# Binder side chains at the strand and loop surface of HrcA

This site on HrcA, the bacterial heat-inducible transcription repressor, poses a mixed chemical problem. Its strands expose valine, leucine and isoleucine beside charges of both signs, while the adjoining loops offer backbone groups for hydrogen bonding. A binder has to cover the greasy parts without stranding the polar ones.

The target sequence: MAVALSRAELILKLIVEQYLADGLPVSSKLIAENQALAVSSATVRNTMVQLEQRGFIRSPHTSAGRVPTTSGIRLFIDKMLTMQPLSSRWQAEIQRRLVPTLPVSLLCQQAGQLLTNLTGCVAIISPPKASGREVRQIDLVRLASDRLLLVVIDEDGDILHRVIDCAQSIDSATLGKVLCLLNAALANGQWQDGIARLASIVRSESGCSQLLINTVLGQLSLDEFQQHQPLIFGQHQLLLSPEYQNSTALQQVSQLLEQPAGLINLLQQVTTDDHPKLILGKESGFVELAPVSLISQRYQTQPHRFIALLGPRRMNYAKLVPLVEACAHRLNLNLNRQNLSP

The starting 92-residue minibinder: SNERLAEALVLQFKVVKEFIQKREAKLGGDDSPEDADQGRRDWLRHLLQSFIEEGALTEDDVDELIDVTIESPNEDLAEDVRAAMVRIAERN

Predicted starting complex, target first:
Amino acid sequence: MAVALSRAELILKLIVEQYLADGLPVSSKLIAENQALAVSSATVRNTMVQLEQRGFIRSPHTSAGRVPTTSGIRLFIDKMLTMQPLSSRWQAEIQRRLVPTLPVSLLCQQAGQLLTNLTGCVAIISPPKASGREVRQIDLVRLASDRLLLVVIDEDGDILHRVIDCAQSIDSATLGKVLCLLNAALANGQWQDGIARLASIVRSESGCSQLLINTVLGQLSLDEFQQHQPLIFGQHQLLLSPEYQNSTALQQVSQLLEQPAGLINLLQQVTTDDHPKLILGKESGFVELAPVSLISQRYQTQPHRFIALLGPRRMNYAKLVPLVEACAHRLNLNLNRQNLSP
Amino acid sequence: SNERLAEALVLQFKVVKEFIQKREAKLGGDDSPEDADQGRRDWLRHLLQSFIEEGALTEDDVDELIDVTIESPNEDLAEDVRAAMVRIAERN
């Protein structure tokens, strides 16, 4: 339901919009020049005093200009923000890059990279795989006397391959034996259960077979761990923002992104439906996030999966929220379309 | 050696083409031919990313292998991939 804005709300809207555009304190004279208001500078000044008393704007260094507070920006977001339609260019990029046949892990990587490339913000995507991952096929192929290629294909069509450096040459008979053991342990079940079975089998092995199986176990366990980690893209984008020129602010945000469990829990708590959520950093409970804002949206309920942007407080919410929403909907559609049961 | 690498790539590409064909048959024709082709190429490039990172293949090598894999009929894929790997070895 649309609600008409009061004069105070309209003045706040103009202050926030001007501040988001240029980052400078906003004067009553500049606001009074807006033809849509049709009020005197004196009336604007009096209204700005009221807004300041209510905590929506503040004076940073002089009485000549005002900047919005976190509460002021929150009110703007909740009552005054008008979303921009997604540009034709951005719609075309989403359609081209987020193709429905892609496996979910690749699709999440494409979405994260697209978001950071289009926006200059950090993109954060919840872990691409939940539990229940199943092995379709596993192979171990010699590349050189001291190098093997591990190939694992899961039921979603994602392929893990890793080059394994061998301390010593492995003969063809040993390689064949190990491959048979790998397939016996992995090919008929869940990834994690297969890892456990293989760990049991390796205790009965010795010599080169045992070493190779242990190395494969390490790679499978590492990949399983990585599939439960969030994907974070464009962390270098923090270096390009004027708000992050100070190394202290960059260090704090970077540390949080390196160990993001708290941030992920926050995003899961606030993204409770299929509508985009705007989180101002000072609202988050994390001091490290005070200079940034987040836009987040859930794209799957069970397991809970989200896609988010992290960027400066002055980021263009009206433009970026529809972008996050479009990417979330595309990921959701791809998950619904990838019913691969026989 | 390149022969062993070619064998690994033949295995991978056969499996990936099977997945692509199955999914394209299931999803129907919502995407343009150009968008579907780009999706196939993105999938194959993603699968070869570790070879680029390990220095076993260059970006140009990967582009050639993707072209060969998409263009070859299933029954010719192994031979065509092996031929591409010979060309790649001669360049390096």

All structures and binding effects here are predictions, and none comes from a measurement. The binder meets HrcA with its first two helices and the loop between them. Each round mutates the current lead, meaning the best design so far.

## Round 1: asparagine in place of Glu18

Glu18, on the binder's first helix, forms a salt bridge with target Arg136. For binding to the target, asparagine here is predicted to be strongly detrimental.

No reliable complex emerges. Asparagine is shorter and uncharged, so losing the ion pair is the likely cause, and Glu18 stays.

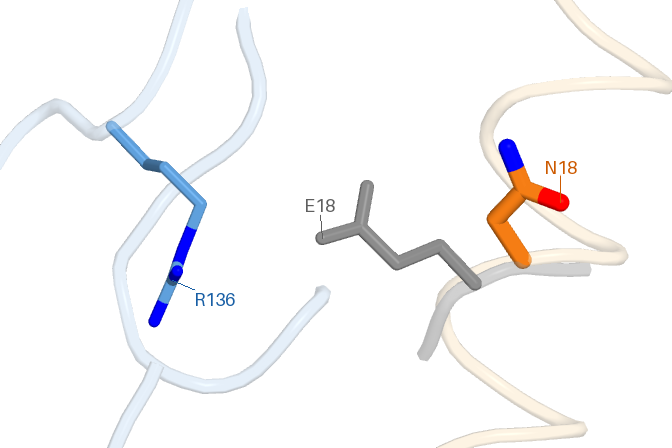
Asparagine in place of Glu18 near target Arg136, with the old side chain gray, the new one orange and target residues blue. Each close-up shows one of several predicted models, with close polar atoms joined by dashes; the discussion ignores those that don't recur across predictions.

## Round 2: tryptophan in place of Arg4, tyrosine in place of Leu11

On the first helix, Arg4 has no lasting target contact and Leu11 only grazes target Gln137 and Asp139. Computationally, the binder carrying both mutations binds comparably to the current lead, and neither is kept.

Trp4 rests against target Leu143, Arg147 and Val163, while Tyr11 hydrogen-bonds to target Asp139 and touches Val141 and Val151. Other contacts shift, and the binder loses both Glu18's salt bridge and Phe51's contact with target Leu149. The gains and losses may simply cancel.

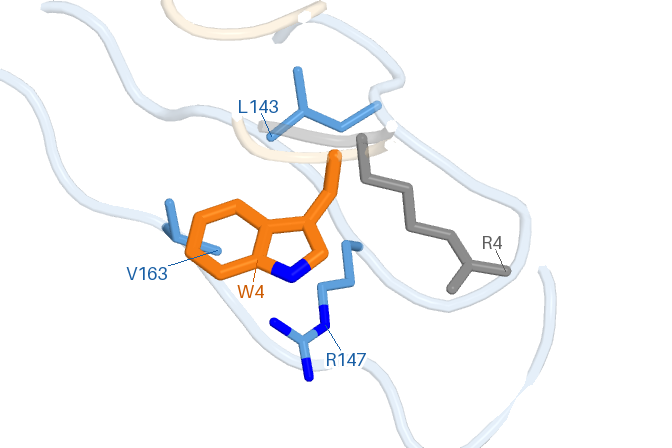
Tryptophan in place of Arg4 near target Leu143, Arg147 and Val163, with the old binder overlaid on the new pose.

## Round 3: methionine in place of Lys26, valine in place of Trp43

Lys26, on the first helix, brushes target Leu340 and Ser341. Trp43, on the second, lies against target Leu102, Pro103, Leu106 and Gly157. Per the model, the pair probably impairs recognition severely, so it is dropped.

The variant cannot be placed with confidence. Valine is probably too small to cover the surface under the indole ring, although the methionine may share the blame.

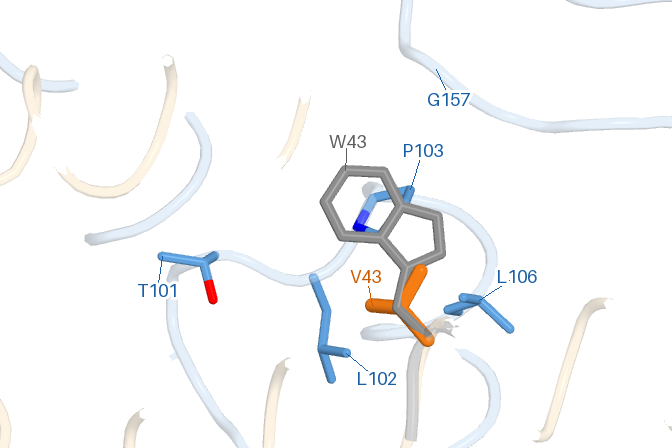
Valine in place of Trp43, with target Thr101, Leu102, Pro103, Leu106 and Gly157.

## Round 4: phenylalanine in place of Arg4, histidine in place of Leu48

Arg4 has no regular partner on HrcA, and Leu48, on the second helix, just reaches target His161. For the binder carrying these mutations, predicted association is disfavored relative to the current lead, which stands.

There is no dependable pose, and such sparse original contacts do not explain the loss.

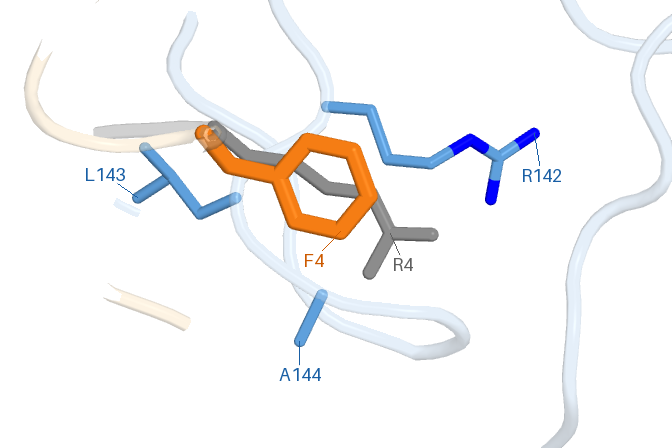
Phenylalanine in place of Arg4, with target Arg142, Leu143 and Ala144.

## Round 5: arginine in place of Leu48

This time Leu48, with its glancing contact to target His161, changes alone. When arginine goes in, modelled binding should weaken sharply, so leucine stays.

Again the bound geometry is unresolved. Leu48 may support the binder's own helix packing, where a polar side chain would be costly. That would fit the histidine variant too.

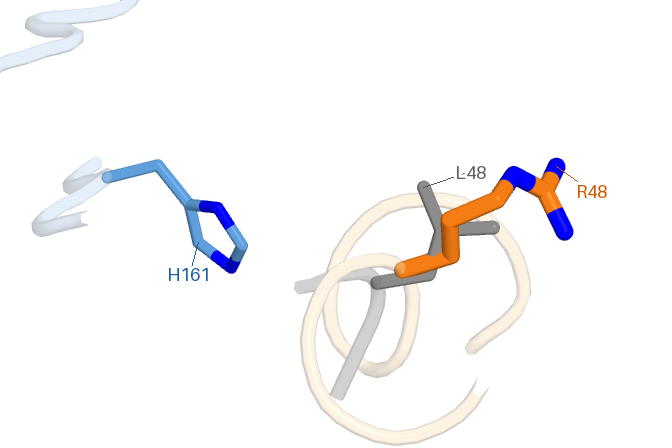
Arginine in place of Leu48, with target His161.

## Round 6: valine in place of His46

His46, on the second helix, leans on target Leu106. Against the current lead, the valine variant ties on predicted affinity and is not carried forward.

Val46 touches target Leu106 and Ile159. Elsewhere, binder Asp31 pairs with target Arg330 and binder Asp35 meets target Gln95. Either side chain seems able to cover Leu106, and added contacts need not mean a better design.

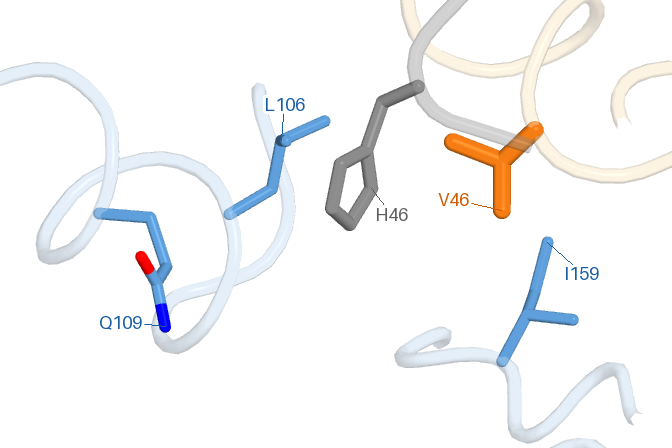
Valine in place of His46, with target Leu106, Gln109 and Ile159.

## Round 7: glutamate in place of Ser50, serine in place of Phe51

On the second helix, Ser50 skims target His161 and Phe51 sits against target Leu149. For binding to HrcA, the combination is computed to be highly detrimental and is discarded.

No convincing pose remains. Serine cannot supply the ring's nonpolar surface, and glutamate puts a charge near a greasy strand. Either could be responsible.

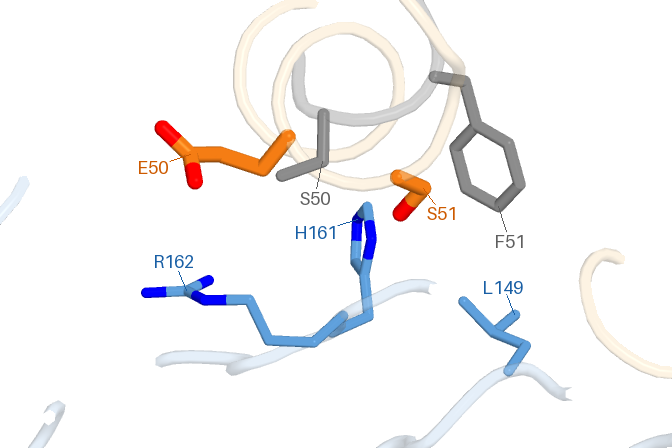
Glutamate in place of Ser50 and serine in place of Phe51, overlaid on the earlier pose with target Leu149, His161 and Arg162.

## Round 8: proline in place of Arg23, glutamate in place of Asp42

Arg23, on the first helix, hydrogen-bonds to the backbone of target Thr101 and Asp156. Asp42, on the second, lightly contacts target Leu106 and Gln110. Computationally, this variant binds unfavorably compared with the current lead and is set aside.

Its placement is uncertain. Proline cannot donate arginine's hydrogen bonds and may distort the helix, but its effect cannot be separated from the glutamate's.

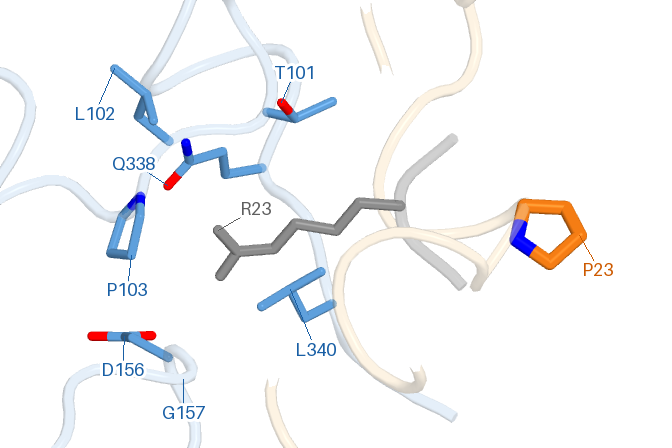
Proline in place of Arg23, overlaid on the earlier pose with target residues including Thr101, Leu102 and Asp156.

## Round 9: aspartate in place of Leu11, asparagine in place of Phe19

Leu11 sits at the fringe of target Gln137 and Asp139. Further along the first helix, Phe19 covers target Arg136, Glu155, Asp156 and Gly157. Per the model, these mutations probably impair recognition greatly, and neither is retained.

Without a trustworthy complex, two explanations stay open. Asparagine gives up a broad aromatic face, and aspartate may repel target Asp139.

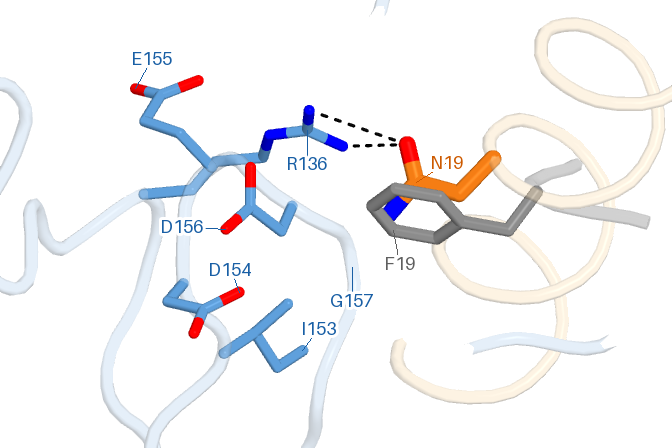
Asparagine in place of Phe19, with target Arg136 and Ile153 through Gly157.

## Round 10: arginine in place of Leu11

Leu11, marginally in touch with target Gln137 and Asp139, now changes alone. With arginine there, predicted association is strongly favored over the current lead, and this variant takes over.

Arg11 forms a salt bridge with target Asp139, and binder Lys26 settles against target Ser341. Charge complementarity is the likely reason. It fits the tie with neutral tyrosine and the loss with aspartate, though each of those came with a second mutation.

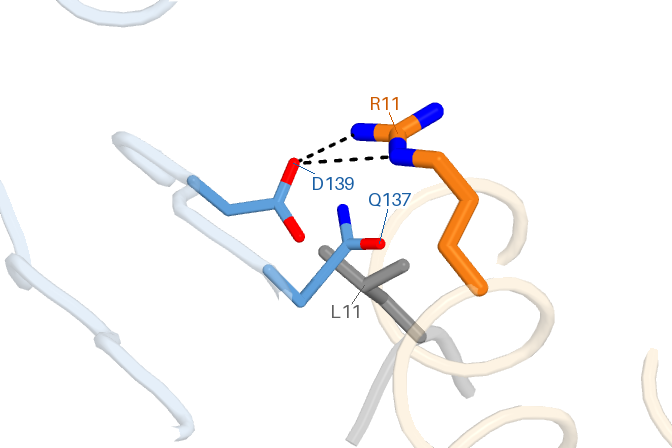
Arginine in place of Leu11, with target Gln137 and Asp139.

## Round 11: proline in place of Ser50

In the Arg11 lead, Ser50 contacts target Leu149 and His161 and hydrogen-bonds to the latter. When proline goes in, binding is expected to strengthen, so Pro50 joins the current lead.

Proline touches both residues, and although serine's hydrogen bond is gone, target His161 gains a backbone hydrogen bond with binder His46. Proline often disrupts helices, but here its compact nonpolar ring may suit the strand face or adjust the local backbone helpfully.

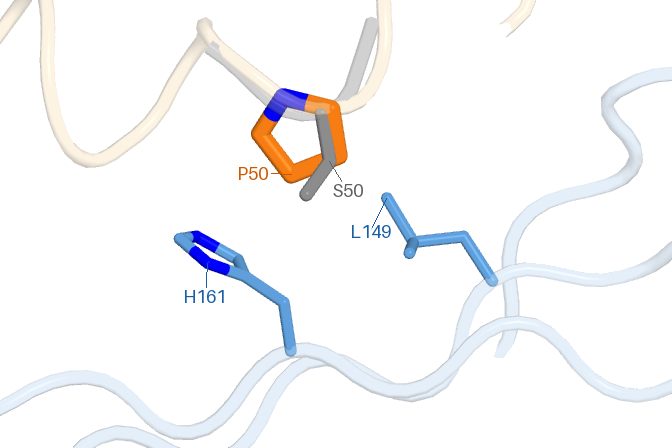
Proline in place of Ser50, with target Leu149 and His161.

## Round 12: glutamate in place of Asp35

Asp35, on the second helix, hardly reaches target Gln95, Arg96 and Val99. Against the current lead, the glutamate variant ties on computed affinity and is not adopted.

The longer side chain hydrogen-bonds to target Gln95 and forms a salt bridge with target Arg330, but binder Asp31 loses its own bridge to that arginine. One acid apparently just replaces another.

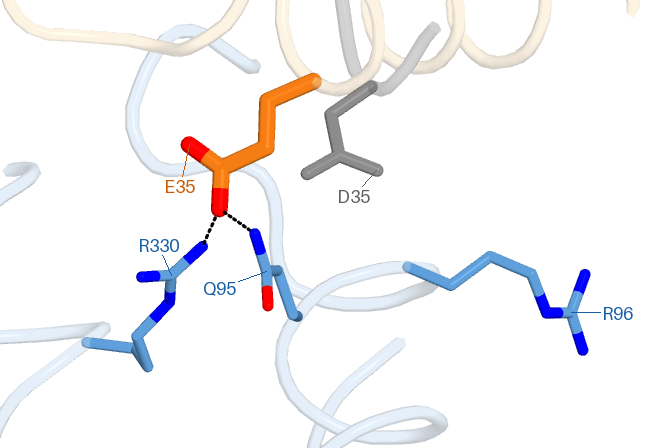
Glutamate in place of Asp35, with target Gln95, Arg96 and Arg330.

## Round 13: lysine in place of Phe51

In the current lead, Phe51 nestles against target Leu143 and Leu149. For binding to the target, lysine here is predicted to be severely detrimental, so phenylalanine stays.

No clear bound arrangement is found. Burying a charge against two leucines is probably costly, and together with the earlier serine variant, this suggests the position needs nonpolar bulk.

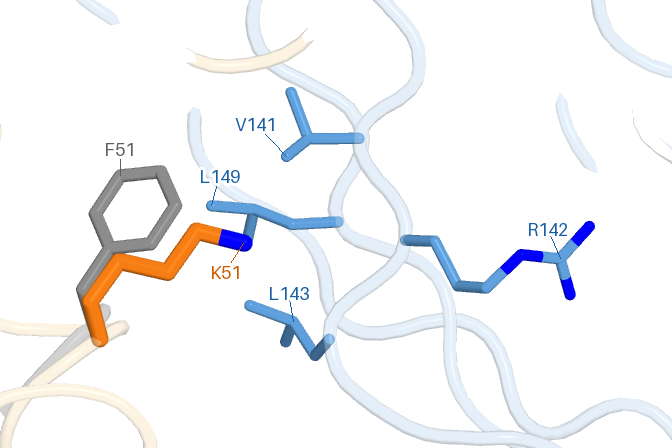
Lysine in place of Phe51, overlaid on the earlier pose with target Val141, Arg142, Leu143 and Leu149.

## Round 14: leucine in place of Asp31, glutamate in place of Asp35

Asp31, in the binder's loop, pairs with target Arg330, while Asp35 makes only faint contact with target Gln95, Arg96 and Val99. Computationally, the binder carrying both mutations binds favorably compared with the current lead, and both are kept.

Leu31 lies on target Pro100 and Thr101, and Glu35 meets target Gln95 and takes over Arg330. Binder Gln38 and Trp43 also gain contacts with target Val99 and Thr101, respectively. Since Glu35 alone ties, the gain appears to need leucine, perhaps because it adds packing while glutamate preserves the ion pair. Leucine is never tested alone, so it may or may not depend on Glu35.

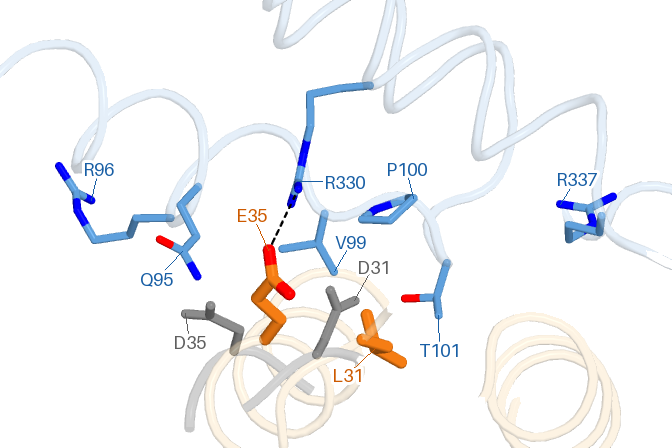
Leucine in place of Asp31 and glutamate in place of Asp35, with target residues including Gln95, Pro100, Thr101 and Arg330.

## The best design and what HrcA wants

The best design overall carries Arg11, Leu31, Glu35 and Pro50. It is predicted to bind far better than the start, with a confidently modelled interface.

Its sequence: SNERLAEALVRQFKVVKEFIQKREAKLGGDLSPEEADQGRRDWLRHLLQPFIEEGALTEDDVDELIDVTIESPNEDLAEDVRAAMVRIAERN

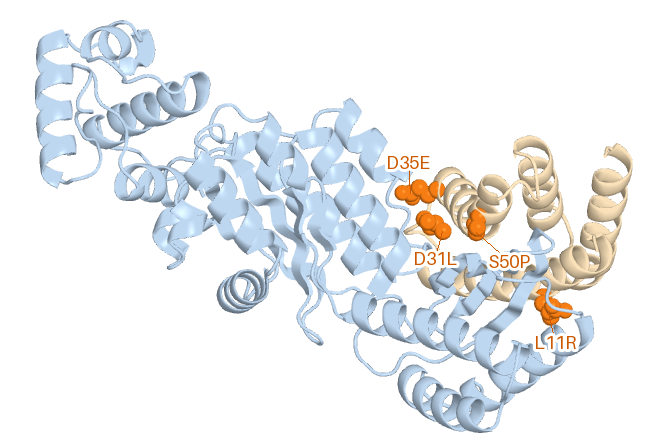
The whole final complex, with the target pale blue, the binder pale orange and side chains that differ from the start as orange spheres.

The predictions favor a binder that matches the target's charges: arginine at binder position 11 for Asp139, glutamate at 18 for Arg136, and an acid for Arg330, supplied from 35 when leucine occupies 31. They also favor nonpolar cover for the strands, with a large hydrophobic side chain at 51 and a compact proline at 50. Binder Phe19, Arg23 and Trp43 engage the target's loops and look worth keeping, although that evidence comes from paired mutations. Position 46 accepts either histidine or valine.

The same predictions argue against charged or polar replacements for binder Leu48 and Phe51, against shrinking the interface aromatics, and against an acid facing target Asp139. New contacts that displace an existing salt bridge may bring no net gain, so judge each mutation across the whole interface.